# Changing a nanobody against a glutathione S-transferase family protein

The target was a glutathione S-transferase family protein from Pseudomonadota.

Target sequence: MNPNRTVPVLKDNGGEALWETGAILRYLADRYGPSSFWPKTPAERAQVDKWAEWAKLNVALLFTGPVFWRVVRTPEADKDPGAIASALRALHANLLIAEEHLQHSTWLSGDSFTLADIQMGHVLYRYFDIDIARPKLPNLRRYYERLMERPAYLAHVAISYEELRGALPG

Starting nanobody, numbered sequentially along the chain: QVQLQESGGGLVQPGGSLRLSCIASGRTDSIDFTGWFRQVPGKERTFVSGIESAGDITYYVNSVKGRFTISRDRAKNTVYLQMNSLKPEDTAVYYCAAESFSLDAVYWGQGTQVTVSS

Modelled complex:
Amino acid sequence: MNPNRTVPVLKDNGGEALWETGAILRYLADRYGPSSFWPKTPAERAQVDKWAEWAKLNVALLFTGPVFWRVVRTPEADKDPGAIASALRALHANLLIAEEHLQHSTWLSGDSFTLADIQMGHVLYRYFDIDIARPKLPNLRRYYERLMERPAYLAHVAISYEELRGALPG
Amino acid sequence: QVQLQESGGGLVQPGGSLRLSCIASGRTDSIDFTGWFRQVPGKERTFVSGIESAGDITYYVNSVKGRFTISRDRAKNTVYLQMNSLKPEDTAVYYCAAESFSLDAVYWGQGTQVTVSS
């Protein structure tokens, strides 16, 4: 059963469930008004929506439970290396799609930072920070470095997850 | 086209206070968000506190809530970070940064060192 969603307050919580990501994106769009962040024309909005949904369905859903939970939130004695490896293979297949796209695009939706980049960037902060094996993804790495230069990303998206690391004494 | 100048850093003992200032010059009317960020050697910059131009809505990372206060003086184009009850883990280079979403523009200051030690 899916709970009724409410608009979360970003400053109070850095580990929200994935279904709240769409609500967070809508909240940010409403708050920042008319900007490249959420473009005015239907055609531009469709590109932003396309990449935001792509990132949610093909990156975030493959990462948050299957990888992040198993690596960070699961006690060492209970970790399943085979499940982690399988989840990483699935995730990395989709990150290669992003890797190829970012060879030709500065941001996911084009030349401007948009809500799609917040959706992707939330995953990338954790992906590049947790203890996992990663393939060489130079375009994705440069894209992540561009995200880390933005004050709004650092303030609202690159939020510590240490309180989500359960009592994992090792 | 916006320049940011930080000041107010220095050496202070644990439990002490410092007030950082970030003076903005140039085309400041387009700035939507101004924030303070900090970086220790070998680590990424992290968010400390921020203030939105509209409504002066403020944000804080959990580790500084209750100890740090961000404020602004609109007449002086200055954003302040009052840092009280300082701890050794607050030691870092503190950067002021501003962002205009409508112009897709980001501005960073040069940083000011804060050192908390006996």
């Amino acid at each position: 059963m899916n709970p009724n969603r409410t608009v979360p307050v970003l400053k109070d919580n850095g580990g929200e469930a994935l279904w709240e990501t769409g609500a967070i994106l809508r909240y940010l769009a409403d708050r920042y008004g008319p900007s490249s962040f959420w473009p005015k024309t239907p055609a531009e909005r469709a590109q932003v929506d396309k990449w935001a949904e792509w990132a949610k369905l093909n990156v975030a859903l493959l990462f948050t439970g299957p990888v992040f939970w198993r690596v960070v939130r699961t006690p060492e004695a209970d970790k399943d290396p085979g499940a982690i490896a399988s989840a990483l293979r699935a995730l990395h297949a989709n990150l290669l799609i992003a890797e190829e796209h970012l060879q030709h695009s500065t941001w996911l939706s084009g030349d401007s930072f948009t809500l799609a980049d917040i959706q992707m960037g939330h995953v990338l902060y954790r992906y590049f920070d947790i203890d996992i094996a990663r393939p060489k993804l130079p375009n994705l790495r440069r894209y992540y470095e561009r995200l880390m230069e933005r004050p709004a990303y650092l303030a609202h998206v690159a939020i510590s997850y240490e309180e989500l690391r359960g009592a994992l004494p090792g | 086209q916006v320049q940011l100048q930080e000041s107010g850093g220095g050496l202070v003992q644990p439990g002490g206070s410092l007030r950082l200032s970030c003076i903005a010059s140039g085309r400041t009317d387009s700035i939507d968000f101004t924030g303070w960020f900090r970086q220790v050697p070998g680590k990424e910059r992290t968010f400390v506190s921020g203030i939105e131009s509209a409504g002066d809505i403020t944000y804080y990372v959990n580790s500084v809530k209750g100890r740090f206060t961000i404020s602004r003086d609109r007449a002086k184009n200055t954003v302040y970070l009052q840092m009280n009850s300082l701890k050794p883990e607050d030691t870092a280079v503190y950067y002021c940064a501003a962002e205009s979403f409508s112009l897709d523009a980001v501005y960073w200051g040069q940083g000011t060192q804060v050192t908390v030690s006996s």

All structures and binding outcomes here were predictions, untested by experiment.

## 1. I57F/F101T

The binder's Ile57, in CDR2, grazed target Arg31, while Phe101, in CDR3, lay against target Tyr32 and Ala152. Compared with the starting design, the predicted outcome for I57F/F101T was a loss. The variant could not be placed reliably on the target. Threonine may have been too small to replace the aromatic ring, though added bulk at 57 could also have mattered. Neither change was kept.

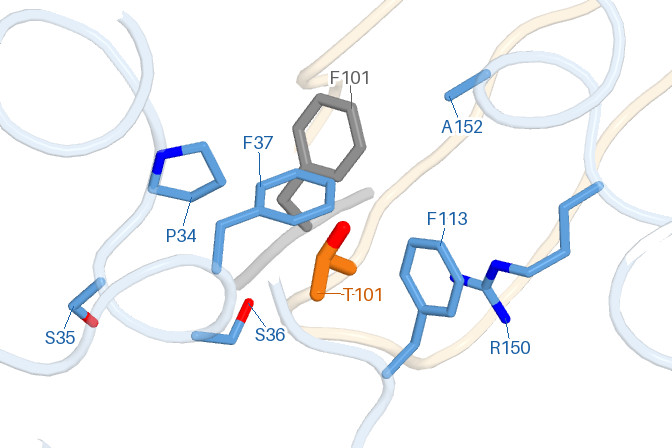
F101T near target Phe37, Phe113 and Ala152, with the old side chain gray, the new one orange and target residues blue. The close-ups each come from a single predicted structure, whose polar contacts are dashed; some don't hold up in repeat predictions, and the text doesn't count them.

## 2. F33A/V106R

The binder's Phe33, in CDR1, covered target Pro151 and Ala155, and Val106, in CDR3, touched target Arg150 and Pro151. The F33A/V106R variant was predicted to bind less tightly than the starting design, which stayed the best. No trustworthy binding arrangement emerged. Alanine removed nonpolar surface and arginine brought positive charge toward target Arg150, so either could have been responsible.

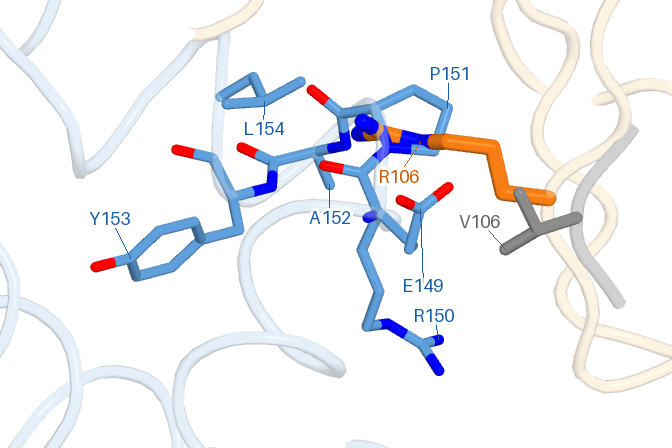
V106R near target Arg150 and Pro151, with the variant laid onto the earlier design's pose.

## 3. E99D/D104N

In CDR3, Glu99 and Asp104 each formed a salt bridge with target Arg150. Glu99 also touched target Pro151 and hydrogen-bonded to the Ala152 backbone. E99D/D104N shifted predicted binding favorably, and both changes were carried forward.

Asp99 kept those interactions and added packing against target Arg150 and Ala152, while Asn104 hydrogen-bonded to Arg150. The nanobody moved, bringing its Phe47 onto target Ala158 and Ile159 and its Ala54 onto target Tyr32. Its Tyr59 left target His156, and its Trp108 lost a hydrogen bond to the target Glu149 backbone. The shorter acid may have allowed a closer fit, but its effect was not isolated.

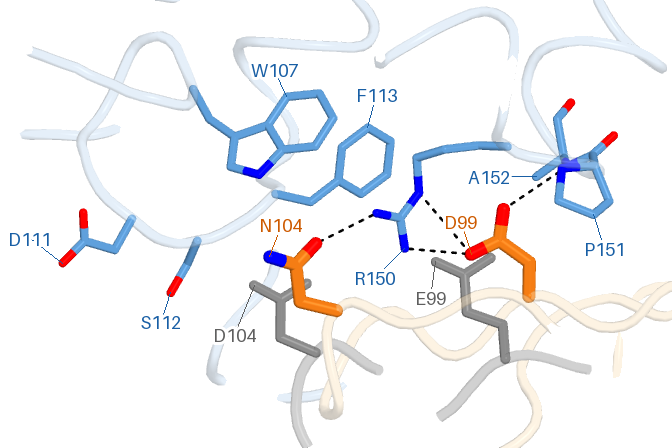
E99D/D104N near target Trp107, Arg150, Pro151 and Ala152.

## 4. A54W/S102A

The binder's Ala54, in CDR2, touched target Tyr32, and Ser102, in CDR3, rested on target Pro34. Against the best design so far, the predicted outcome for A54W/S102A was a large gain, and both changes were kept.

Trp54 spread across target Leu28, Ala29, Tyr32, Gly33 and Phe37, while Ala102 stayed on Pro34. Burying a broad indole ring against this mostly nonpolar patch was the likeliest explanation, although losing the serine hydroxyl could have contributed.

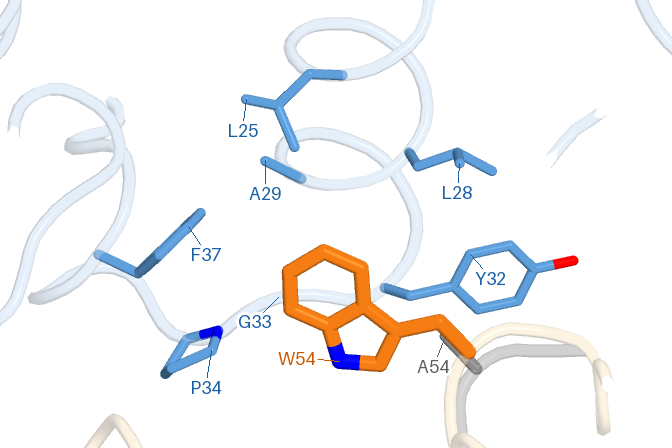
A54W among target Leu28, Ala29, Tyr32, Gly33 and Phe37.

## 5. D29F/N104D

The binder's Asp29, in CDR1, had no lasting contact with the target. Asn104 by now hydrogen-bonded to target Trp107, Arg150 and the Asp111 backbone. The D29F/N104D variant was predicted to bind about as tightly as the best design so far, and was not adopted.

Phe29 found no steady partner either. Asp104 lay against target Trp107, hydrogen-bonded to it and formed a salt bridge with Arg150, but lost the Asp111 bond. One set of polar interactions may simply have replaced another.

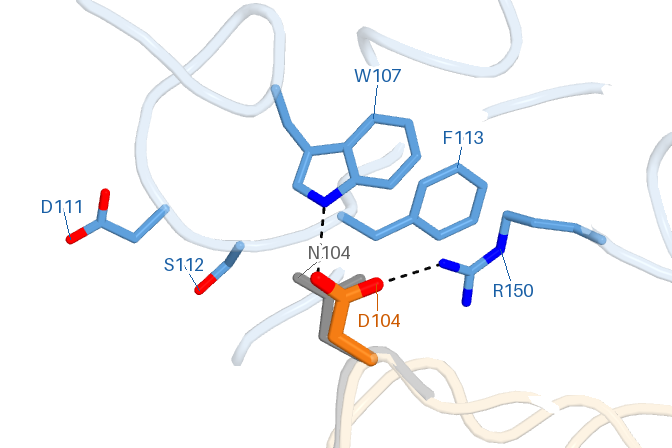
N104D near target Trp107, Asp111 and Arg150.

## 6. D32E/I57Q

The binder's Asp32, in CDR1, brushed target Pro34, and Ile57 sat against target Thr6. D32E/I57Q shifted predicted binding sharply for the worse and was dropped.

Glu32 met target Tyr32, while Gln57 only skimmed target Lys11, Asp12 and Asn13. The nanobody moved and made new contacts through Tyr59 and Phe101, but its Trp54 lost target Leu28 and Ala29, and its Phe47 lost target Ala158. The new contacts apparently could not make up for that nonpolar packing.

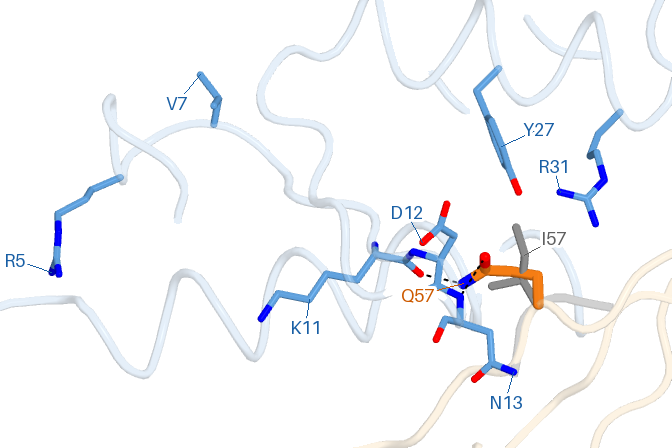
I57Q near target Lys11, Asp12 and Asn13.

## 7. F33M/N104Q

The binder's Phe33 covered target Pro151, Ala152 and Ala155, while Asn104 bonded to target Trp107, Arg150 and Asp111. The predicted outcome for F33M/N104Q was a large loss against the best design so far, so neither change stayed.

Met33 kept the ring's partners and added target His156. Gln104 turned instead to target Ser36, Ser112 and Phe113. The binder shifted, again pulling its Trp54 off target Leu28 and Ala29 and its Phe47 off Ala158. Glutamine may have been too long for the site beside Arg150, or flexible methionine a poorer brace than a ring.

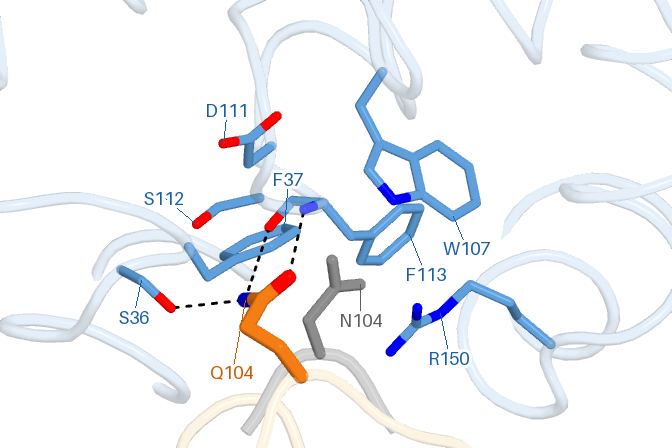
N104Q near target Ser36, Ser112, Phe113 and Arg150.

## 8. F101H/V106W

The binder's Phe101 nestled among target Pro34, Phe37, Phe113 and Ala152, and Val106 touched target Arg150 and Pro151. The F101H/V106W variant was predicted to bind far less tightly than the best design so far, and was discarded.

His101 retained only target Phe37, while Trp106 added target Glu149 to valine's partners. The binder moved, and its Trp54 lost target Ala29, Tyr32 and Gly33. Polar histidine probably suited the hydrophobic site poorly, and the bulk at 106 may have displaced the nanobody.

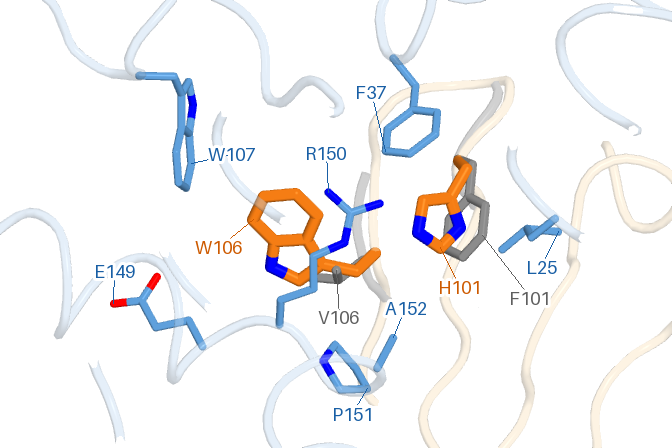
F101H/V106W near target Phe37, Glu149, Arg150 and Pro151, with the old binder laid onto the new pose.

## 9. A98L/S100T

In CDR3, Ala98 grazed target Pro151, and the backbone of Ser100 hydrogen-bonded to target Arg150. A98L/S100T left predicted binding about where it was, and the best design so far stood.

Leu98 still only grazed target Pro151, and Thr100 brushed Arg150 without the hydrogen bond. Both side chains seemed peripheral, which could explain the tolerance.

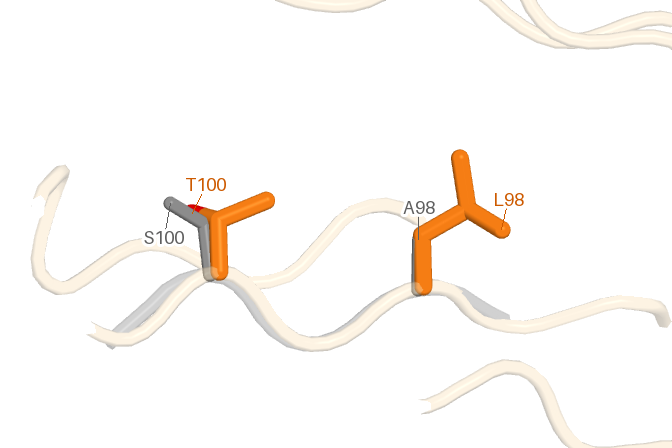
A98L/S100T, with no target residue close enough to be drawn.

## 10. S100G/A102T

The binder's Ser100 reached target Arg150 through its backbone, and Ala102 rested on target Pro34. The predicted outcome for S100G/A102T was a large loss against the best design so far, and it was set aside. The prediction settled on no dependable complex. Glycine may have loosened CDR3, or branched threonine may have crowded target Pro34, where serine and alanine had both fitted.

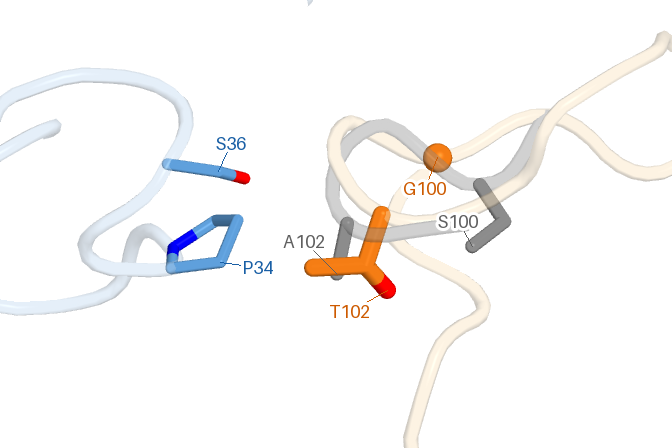
S100G/A102T near target Pro34 and Ser36, with the variant laid onto the earlier design's pose.

## 11. F33Y/W54S

The binder's Phe33 lay over target Pro151, Ala152 and Ala155, and Trp54 filled the patch around target Leu28 and Tyr32. The F33Y/W54S variant was predicted to bind much less tightly than the best design so far, and was dropped.

Tyr33 touched target Ala155 and His156, while Ser54 merely brushed target Arg31. As the binder shifted, its Phe47 left target Ala158, Asn62 lost a backbone hydrogen bond to target Glu162, and Asp99 lost packing against target Arg150. Uncovering the tryptophan's patch was a plausible cause, with tyrosine's hydroxyl a possible added burden.

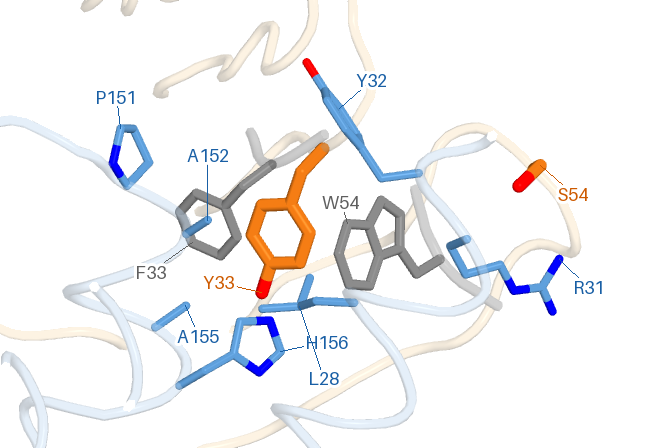
F33Y/W54S near target Arg31, Tyr32, Pro151, Ala155 and His156.

## 12. F33Y/F101N

The binder's Phe33 and Phe101 both touched target Ala152, the first alongside Pro151 and Ala155, the second alongside Pro34, Phe37 and Phe113. F33Y/F101N shifted predicted binding strongly for the worse and was not kept. The variant's position on the target was uncertain. Both changes put polar groups into nonpolar surroundings, where shedding water probably cost more than it returned.

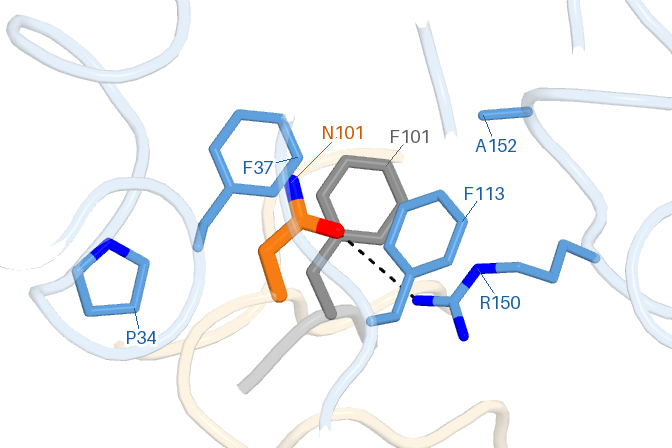
F101N near target Pro34, Phe37, Phe113 and Ala152.

## 13. W54M/G55Y

In CDR2, Trp54 covered target Leu28, Ala29, Tyr32, Gly33 and Phe37, and Gly55 just reached target Tyr32. The predicted outcome for W54M/G55Y was a large loss, leaving the best design so far unchanged. No reliable placement was found. Methionine, though hydrophobic, lacked the broad flat face of tryptophan, and replacing glycine may also have strained the loop.

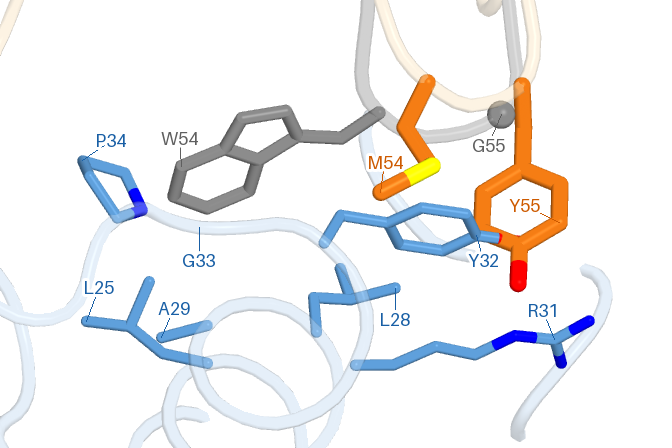
W54M/G55Y near target Leu28, Arg31 and Tyr32, with the variant laid onto the earlier design's pose.

## 14. E52M/N104D

The binder's Glu52, in CDR2, no longer had a steady partner, although it had paired with target Arg31 in the starting design. Asn104 still bonded to target Trp107, Arg150 and Asp111. The E52M/N104D variant was predicted to bind more tightly than the best design so far, and replaced it.

Met52 made no lasting contact, while Asp104 engaged target Trp107 and Arg150 just as in variant 5. That variant had been neutral, so the salt bridge alone did not explain the gain. Removing an unpaired charge at 52 may have helped, or Phe29 may have masked a benefit earlier.

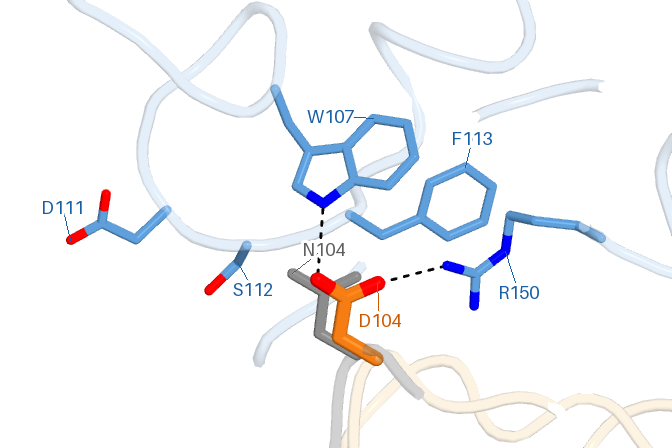
N104D beside target Trp107, Phe113 and Arg150.

## 15. W54L/A105Q

The binder's Trp54 occupied its patch around target Leu28, Tyr32 and Phe37, while Ala105, in CDR3, grazed target Arg150. W54L/A105Q shifted predicted binding very unfavorably and was discarded.

Leu54 held no steady contact, and Gln105 only grazed target Arg150. The binder moved, and its Ala102 left target Pro34. Hydrophobicity alone appeared insufficient at 54, perhaps because leucine lacked the reach.

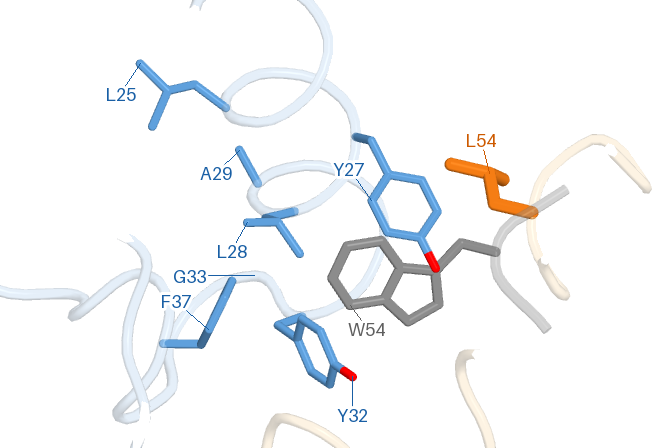
W54L near target Leu28, Ala29, Tyr32 and Phe37.

## 16. W54A/D99E

The binder's Trp54 spanned the same patch, and Asp99 lay against target Arg150, Pro151 and Ala152. The predicted outcome for W54A/D99E, which restored two starting residues, was a large loss against the best design so far. Neither change was kept.

Ala54 touched only target Tyr32. Glu99 preserved the Arg150 salt bridge and Ala152 backbone bond but no longer packed against Ala152. The binder shifted, with Ala102 leaving target Pro34 and Val106 leaving target Arg150. Losing the indole probably mattered most, although the longer acid could have shared the blame.

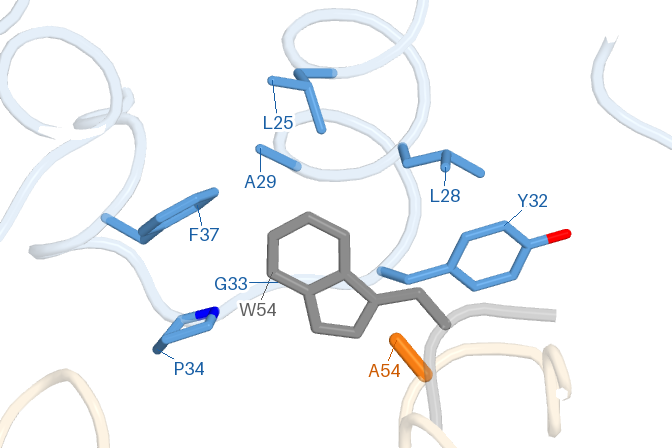
W54A near target Leu28, Ala29, Tyr32 and Phe37.

## The best design and what this target wants

Variant 14 was the best overall, with a confidently modelled interface and far better predicted binding than the start. It carried E52M/A54W/E99D/S102A, with position 104 back at its original aspartate.

Final sequence: QVQLQESGGGLVQPGGSLRLSCIASGRTDSIDFTGWFRQVPGKERTFVSGIMSWGDITYYVNSVKGRFTISRDRAKNTVYLQMNSLKPEDTAVYYCAADSFALDAVYWGQGTQVTVSS

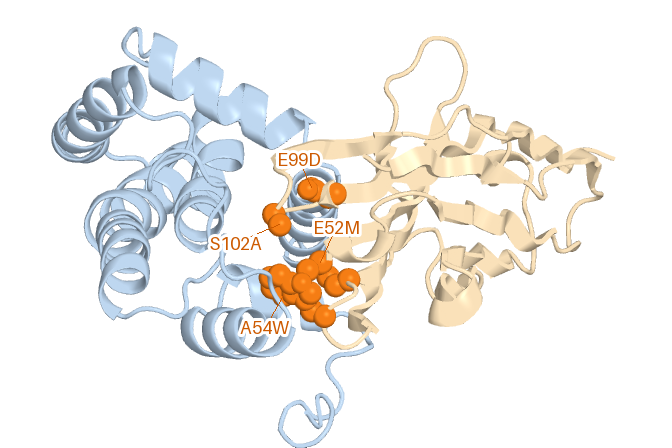
The final complex, with the target pale blue, the binder pale orange and side chains that differ from the start as orange spheres.

Changes always came in pairs, so each single-position preference was an inference. The predictions favored a broad aromatic side chain at binder position 54, with tryptophan covering target Leu28, Ala29, Tyr32, Gly33 and Phe37. They also favored phenylalanine at binder 101, against target Phe37, Phe113 and Ala152, and at binder 33, over target Pro151, Ala152 and Ala155. The nanobody's framework extended this nonpolar surface, with its Phe37 on target Pro151 and Leu154 and its Phe47 on target Ala155, Ala158 and Ile159.

Around target Arg150, the predictions favored short polar side chains: aspartate at binder 99, and aspartate or asparagine at 104. Compact residues suited the nearby positions, with the binder's Ala102 on target Pro34 and Val106 on target Arg150 and Pro151.

The predictions argued against replacing the rings at binder 33, 54 and 101 with smaller or more polar groups, lengthening 99 or 104, and adding bulk at 102 or 106. They also cautioned against glycine at 100, tyrosine at 55, and new contacts gained at the price of moving Trp54 off its patch.